The target is 2'-deoxynucleoside 5'-phosphate N-hydrolase 1 from a Chloroflexota bacterium.

Target sequence: MKVYLGRAVSGEIGPRSLEAIQLAHRALKEYGAGILAERVADPDYRPGFDRPELIAEMMHRELLEADAGCMEMTGRSTGVGFEAGWLLGRGRPVLALYDADLPPASAVVRFPPFDHCVPFGYHDLMEVGGAVTDFCRTIAAHAAYRAEG

Starting minibinder sequence: MIRDLELESGRPQRVEVRVGVVNKRTDKLKLHNIDLTARDDDEMERQVEEELRRRHGGNVEILHIANRELA

Structure prediction before any mutation:
Amino acid sequence: MKVYLGRAVSGEIGPRSLEAIQLAHRALKEYGAGILAERVADPDYRPGFDRPELIAEMMHRELLEADAGCMEMTGRSTGVGFEAGWLLGRGRPVLALYDADLPPASAVVRFPPFDHCVPFGYHDLMEVGGAVTDFCRTIAAHAAYRAEG
Amino acid sequence: MIRDLELESGRPQRVEVRVGVVNKRTDKLKLHNIDLTARDDDEMERQVEEELRRRHGGNVEILHIANRELA
């Protein structure tokens, strides 16, 4: 399976968003999932403000290839919201991570109107890896169920 | 199904159960968080099954179930 990573890289960024996505990235690697948009886990990643159209084209291809999304949604980011909405609209499951120690994330993040979207409010960053692994196991079990049918 | 349930003692514990189900008619995946209090894995699973029956009737199969302790 291929999992798309997302986090806010500009604008309103949660104070633990990078660390949360790095832990998600590690859990995906340990699970053996293919990882799309892996660059968002790099602390040195710069969005490439001089060539925004190339970034958008790359993101579009990655979103089309994704079987699922793992999105850090603590901050109010138009880009992360678009990515999650794209994946969900195509019927791809999404794990929506948010920092539960901060003022409440958006209601649609905490109570998503999609049955294939699950929020996960982390209090301790150490909780993120288990949530990602459980998410991957669920997706793999669903794929196995469908393959038998 | 995959069961990743782990309650240590026989005392009541507040937990968040993460459960993935499939609708047996449509084959669509559904993901749920269920907050509950339970003393062991059997009680936790029974409460989850009851809650899923309320949400979906008998039309779902559990694919994966796991928990974490609520802070």

All structures and outcomes here are computational predictions, judged at the binding interface, rather than measurements.

The first design carries E61M and R68Q, and computationally it binds less favorably than the starting binder, our incumbent. Binder R68 lies against target F120, hydrogen-bonds to the G121 backbone and forms a salt bridge with E127. The shorter, neutral glutamine merely rests against E127. Methionine at binder position 61 makes fuller contact with target Y145 than glutamate does, but apparently too little to compensate.

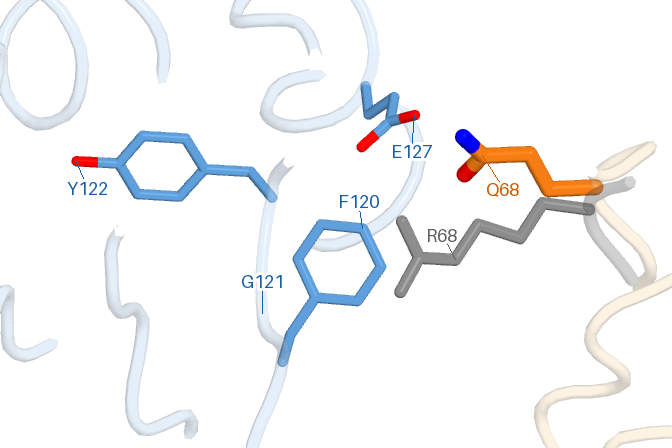
Binder edit R68Q near target F120, G121 and E127, with the old side chain gray, the new one orange and target residues blue. Only one of the repeated predictions is pictured each time, with dashes for its possible hydrogen bonds; a bond that most other predictions lack is treated as absent in the text.

For the R18N, K28Y and L63M design, predicted binding deteriorates sharply. In the incumbent, binder R18 touches target F120, K28 grazes target H142, and L63 nestles against A141, H142 and Y145 on a target helix. The variant cannot be placed reliably on the target, so there are no new contacts to show which edit matters.

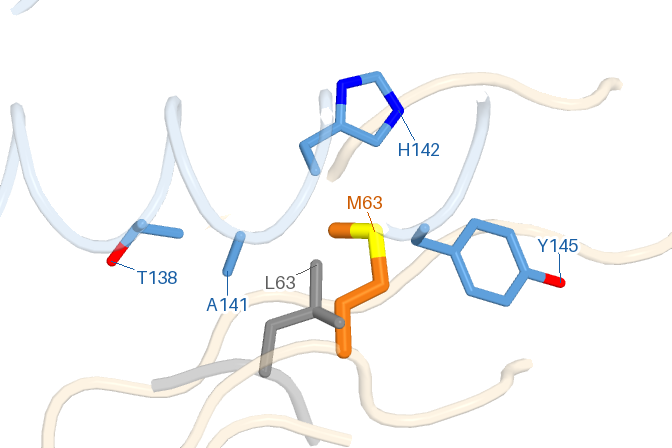
Binder edit L63M beside target A141, H142 and Y145.

Swapping in K30R, N33R and L63F is expected to leave a much weaker binder. The edits replace K30, which pairs with target D115, N33, which hydrogen-bonds to the backbone of target P119, and the leucine against the target helix. Every replacement is larger, so crowding is plausible, but no dependable bound structure emerges to confirm it.

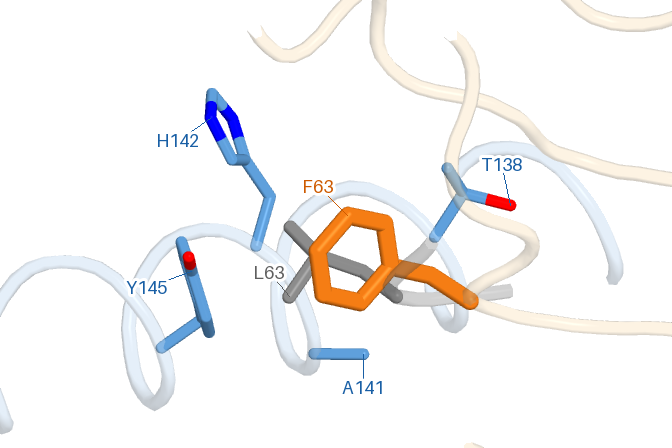
Binder edit L63F beside target A141, H142 and Y145.

Computationally, the design carrying K28Y, H64N and R68N binds far less favorably than the incumbent. Binder H64 sits against target D134, R137 and T138, hydrogen-bonding to the threonine. Asparagine loses that bond and the D134 contact. Binder N68 keeps none of the arginine's interactions, Y28 only brushes target D115, and L31 loses its backbone hydrogen bond to D115. Shortening both side chains on the binder's third strand probably loosens its hold.

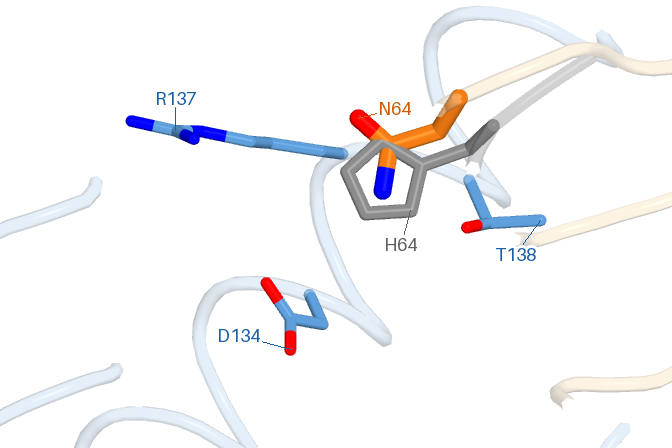
Binder edit H64N with target D134, R137 and T138.

With K24N and A66L, modelled binding falls steeply. The original residues scarcely reach the target, K24 near its Y145 and A66 near its D134, yet the variant has no reliable placement. Leucine may need more room than position 66 offers, but these faint contacts do not explain the result.

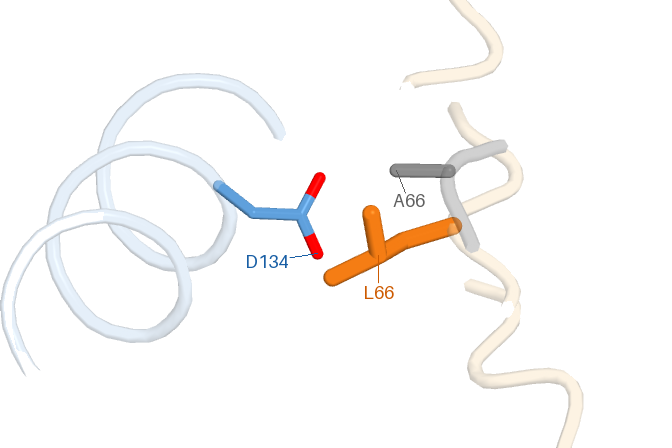
Binder edit A66L next to target D134.

Introducing N33V, E50A and H64Y is predicted to weaken the binder. Valine has no polar side-chain group and loses the bond to the backbone of target P119. Tyrosine hydrogen-bonds to target D134 and R137 but leaves T138, and the binder shifts. Binder position 50 stays clear of the interface. New hydrogen bonds, it seems, need not repay the loss of existing ones.

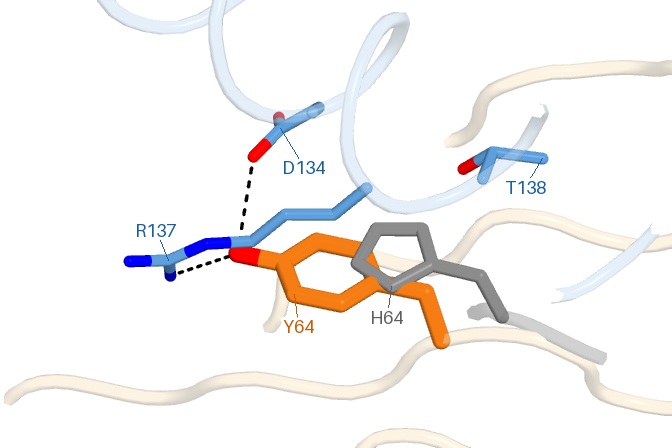
Binder edit H64Y with target D134, R137 and T138.

The design carrying V22L and N33W compares very unfavorably with the incumbent in computed binding. Leucine keeps valine's contacts with target H142 and Y145. Tryptophan gives up the bond to target P119, spreads over F120, E127 and A131, and hydrogen-bonds to D134. The binder moves, and its D27 loses a backbone hydrogen bond to target H142. Accommodating the large ring may disturb the wider fit.

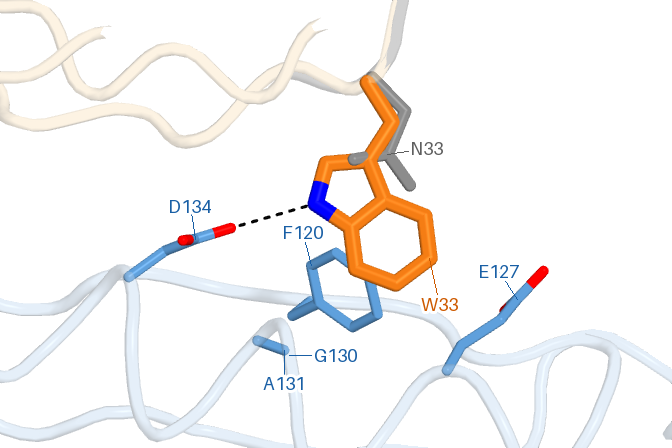
Binder edit N33W with target F120, E127, A131 and D134, the old binder laid onto the new pose.

For V22L, L29Y and L31N, binding probably deteriorates greatly, and the prediction settles on no clear arrangement. In the incumbent, binder L29 touches target P93 and H142, while L31 tucks against target H116, V118, F135 and T138. Polar asparagine seems ill suited to the greasy V118 and F135, although the added bulk at binder positions 22 and 29 could also contribute.

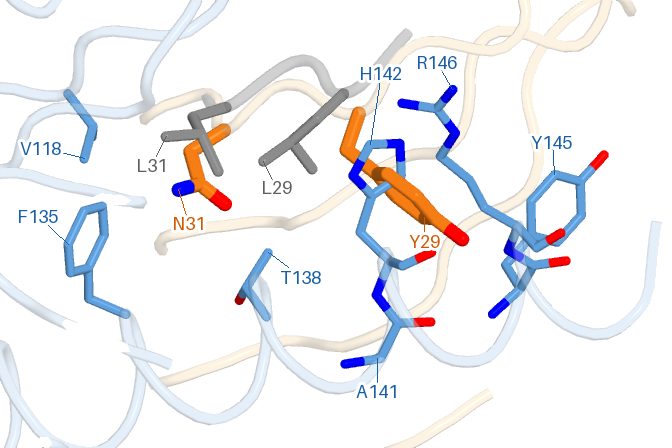
Binder edits L31N and L29Y near target V118, F135 and H142, the variant laid onto the earlier pose.

Swapping in L31N and N33D is expected to make the binder much weaker, again without a trustworthy bound structure. Beyond the loss of leucine's nonpolar contacts, aspartate lacks the amide with which N33 can donate a hydrogen bond to the backbone carbonyl of target P119. Either change could be responsible.

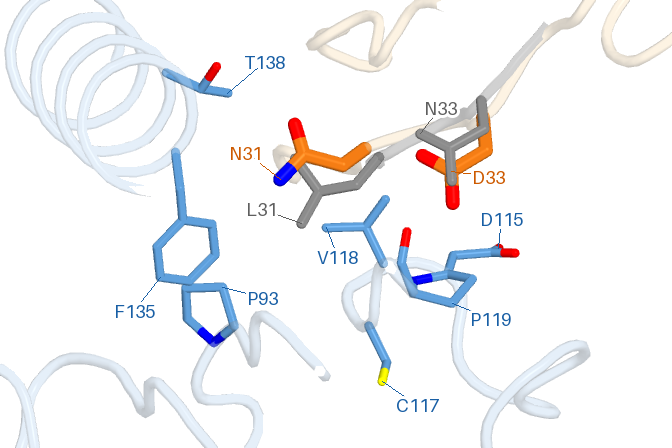
Binder edits L31N and N33D near target V118, P119 and F135, the variant laid onto the earlier pose.

Computationally, the design with L29W and L31W binds far less well than the incumbent and finds no convincing placement. Both positions remain hydrophobic, which suggests that size and shape matter too. The spaces the leucines fill, beside target P93 and H142 and beside V118 and F135, may not hold a pair of indole rings.

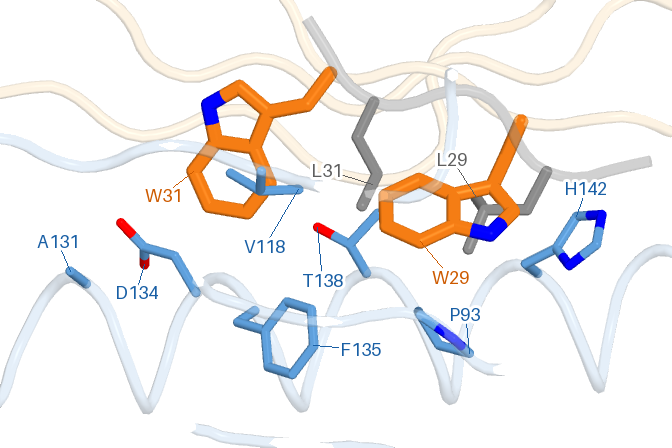
Binder edits L29W and L31W among target P93, V118, F135 and H142.

For R18M and L31A, predicted binding is about unchanged, and the incumbent stays. Alanine keeps the backbone hydrogen bond with target D115 but sheds leucine's side-chain contacts. Meanwhile, binder position 18 leaves target F120 and, as methionine, reaches V118, D134 and F135. It plausibly fills some of the vacated space from the neighboring strand, so this design does not show that L31A alone is harmless.

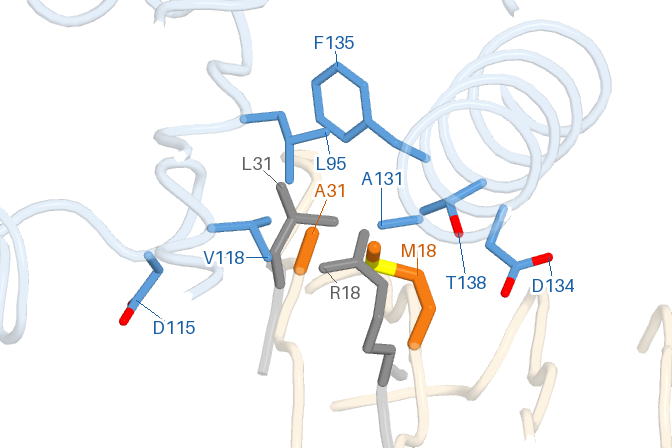
Binder edits L31A and R18M with target D115, V118, D134 and F135.

Introducing S9P, H32R and E61K is predicted to give a stronger binder, and this design becomes the incumbent. Where H32 has no lasting contact, the longer, positively charged arginine forms a salt bridge with target D115. Binder A66 also settles against target D134. Binder position 9 remains off the interface, and position 61 still only skims target Y145. The salt bridge is the most visible explanation, though the three edits are not tested separately.

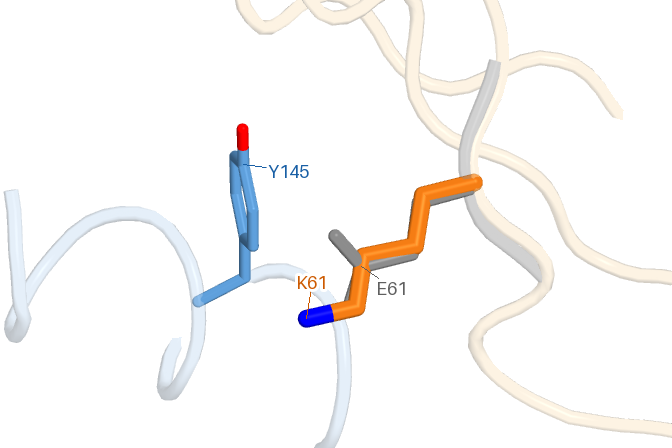
Binder edit E61K next to target Y145.

In the computation, the design carrying E16R and R68Q binds less favorably than the new incumbent. Binder position 16 trades a glancing contact with target F120 for one with G121. Glutamine still touches target F120, but loses the G121 backbone bond and offers E127 a hydrogen bond in place of a salt bridge. Both designs containing R68Q thus hint that arginine's reach and charge matter here.

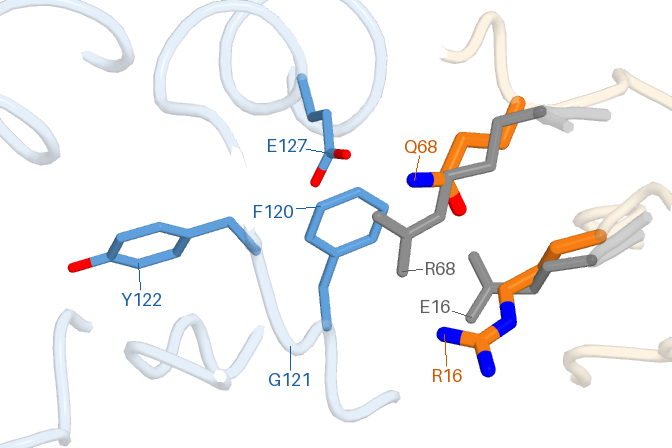
Binder edits R68Q and E16R with target F120, G121 and E127.

With L29N, L31I and L63V, modelled binding deteriorates severely, leaving no reliable complex to inspect. Asparagine puts a polar group where leucine meets target P93 and H142. Isoleucine and valine stay nonpolar but branch closer to the backbone, which could spoil the fit against target F135 and Y145, respectively.

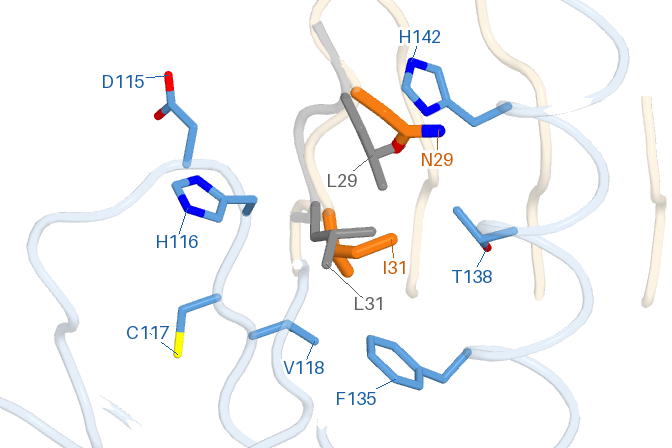
Binder edits L31I and L29N near target V118, F135 and H142, the variant laid onto the earlier pose.

Swapping in R18M, G20Q and K30H is expected to weaken the binder greatly, and its placement becomes uncertain. In this incumbent, binder R18 and K30 form salt bridges with target D134 and D115, while G20 lies just within reach of target T138. Methionine is tolerated earlier alongside the small A31. With L31 present and a side chain added at position 20, the binder's face may be overfilled.

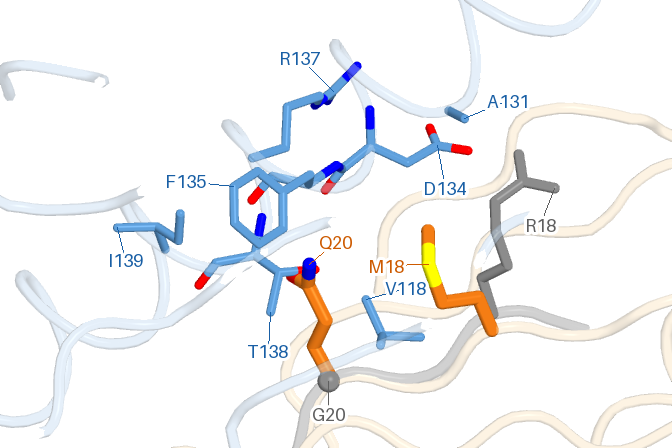
Binder edits R18M and G20Q near target D134, F135 and T138, the variant laid onto the earlier pose.

Computationally, the design carrying H56Y and A71P binds more favorably and takes over as the incumbent. The terminal proline rests against target H123, where alanine has no stable contact, while binder position 56 stays off the target. Binder R32 also draws closer to target D115, hydrogen-bonding to its backbone, and binder I2 gains contact with target R137. Proline's rigid ring may steady the chain end, but an indirect contribution from tyrosine is possible.

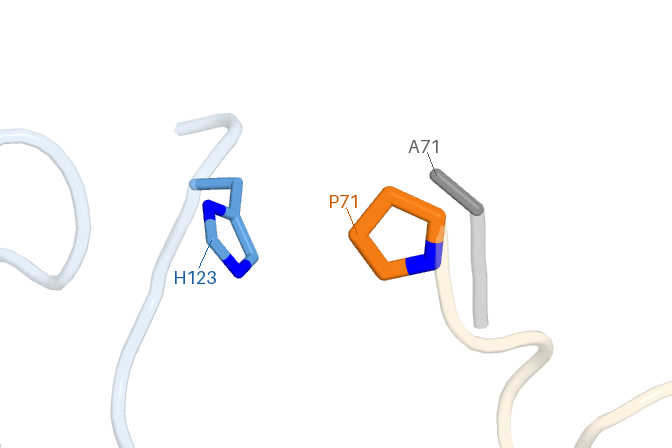
Binder edit A71P next to target H123.

For D27G and R46A, predicted binding holds about level, and neither edit is kept. Glycine preserves the backbone hydrogen bond to target H142 and adds another to R146, consistent with an interaction that needs no side chain. Binder position 46 makes no lasting target contact in either form.

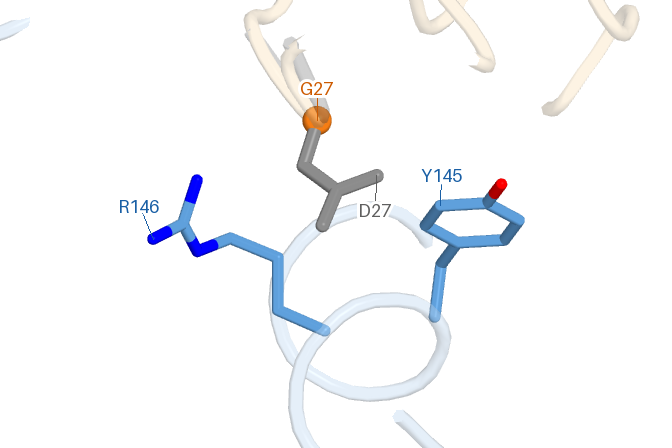
Binder edit D27G with target Y145 and R146.

Introducing D4E and L63H is predicted to leave a far weaker binder. Glutamate, like aspartate, pairs with target R137 while lying near the similarly charged D134. Histidine keeps leucine's neighbors on the target helix and adds a hydrogen bond to H142, but binder H64 loses its bond to target T138. A polar ring may suit this patch poorly, though such modest contact changes only partly explain so large a drop.

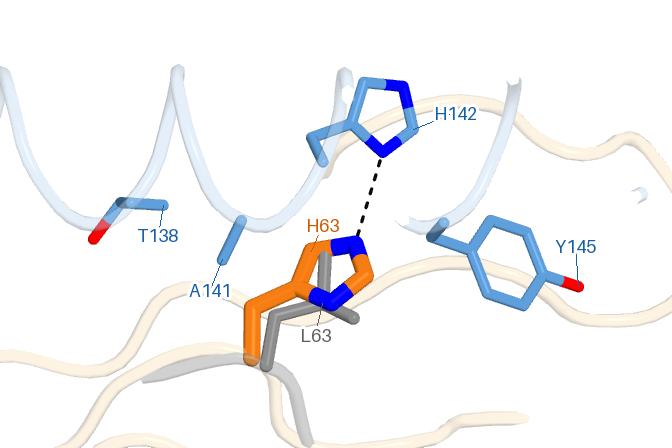
Binder edit L63H with target T138, A141, H142 and Y145.

The design carrying K30L and D41P is computed to bind comparably to the incumbent, which stays. Leucine still leans on target D115 but cannot form lysine's salt bridge, and binder position 41 remains away from the interface. The lost charge may matter little because binder R32 also pairs with D115.

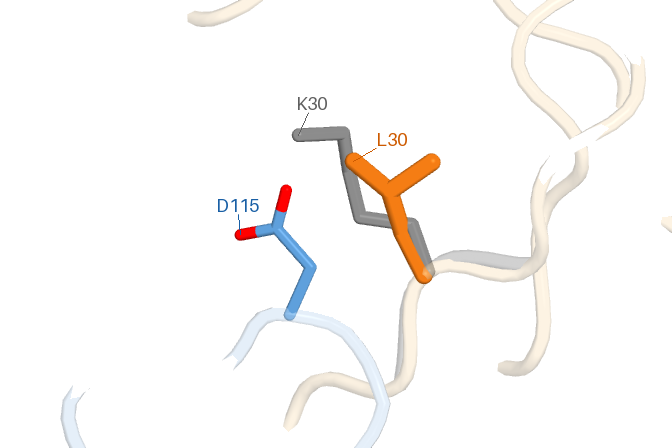
Binder edit K30L next to target D115.

The best design overall carries S9P, H32R, H56Y, E61K and A71P. Its interface is confidently modelled, and it is predicted to bind better than the start.

Final sequence: MIRDLELEPGRPQRVEVRVGVVNKRTDKLKLRNIDLTARDDDEMERQVEEELRRRYGGNVKILHIANRELP

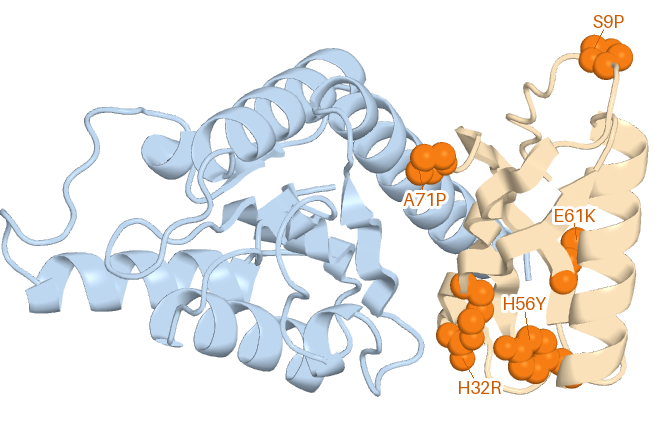
The whole final complex, with the target pale blue, the binder pale orange and side chains that differ from the start as orange spheres.

Against this target, the predictions favor a sheet with a closely fitted nonpolar center. Binder L31 meets target V118 and F135, L29 meets target P93 and H142, and V22 and L63 cover the target helix around H142 and Y145. Medium-sized aliphatic side chains suit these positions, with binder M18 plus A31 a comparable alternative.

Around that center, the predictions favor well-placed polar groups on the binder: a hydrogen-bond donor at 33 for the backbone of target P119, histidine at 64 for target T138, and arginines at 68 and 32 for target E127 and D115. A terminal proline beside target H123 accompanies a further gain, while binder positions 27 and 30 appear more forgiving. The predictions disfavor designs that put bulky rings or polar groups in place of the central leucines, shorten R68, or give up the H64 bond to target T138. Because every design combines edits, each of these single-position preferences remains an inference.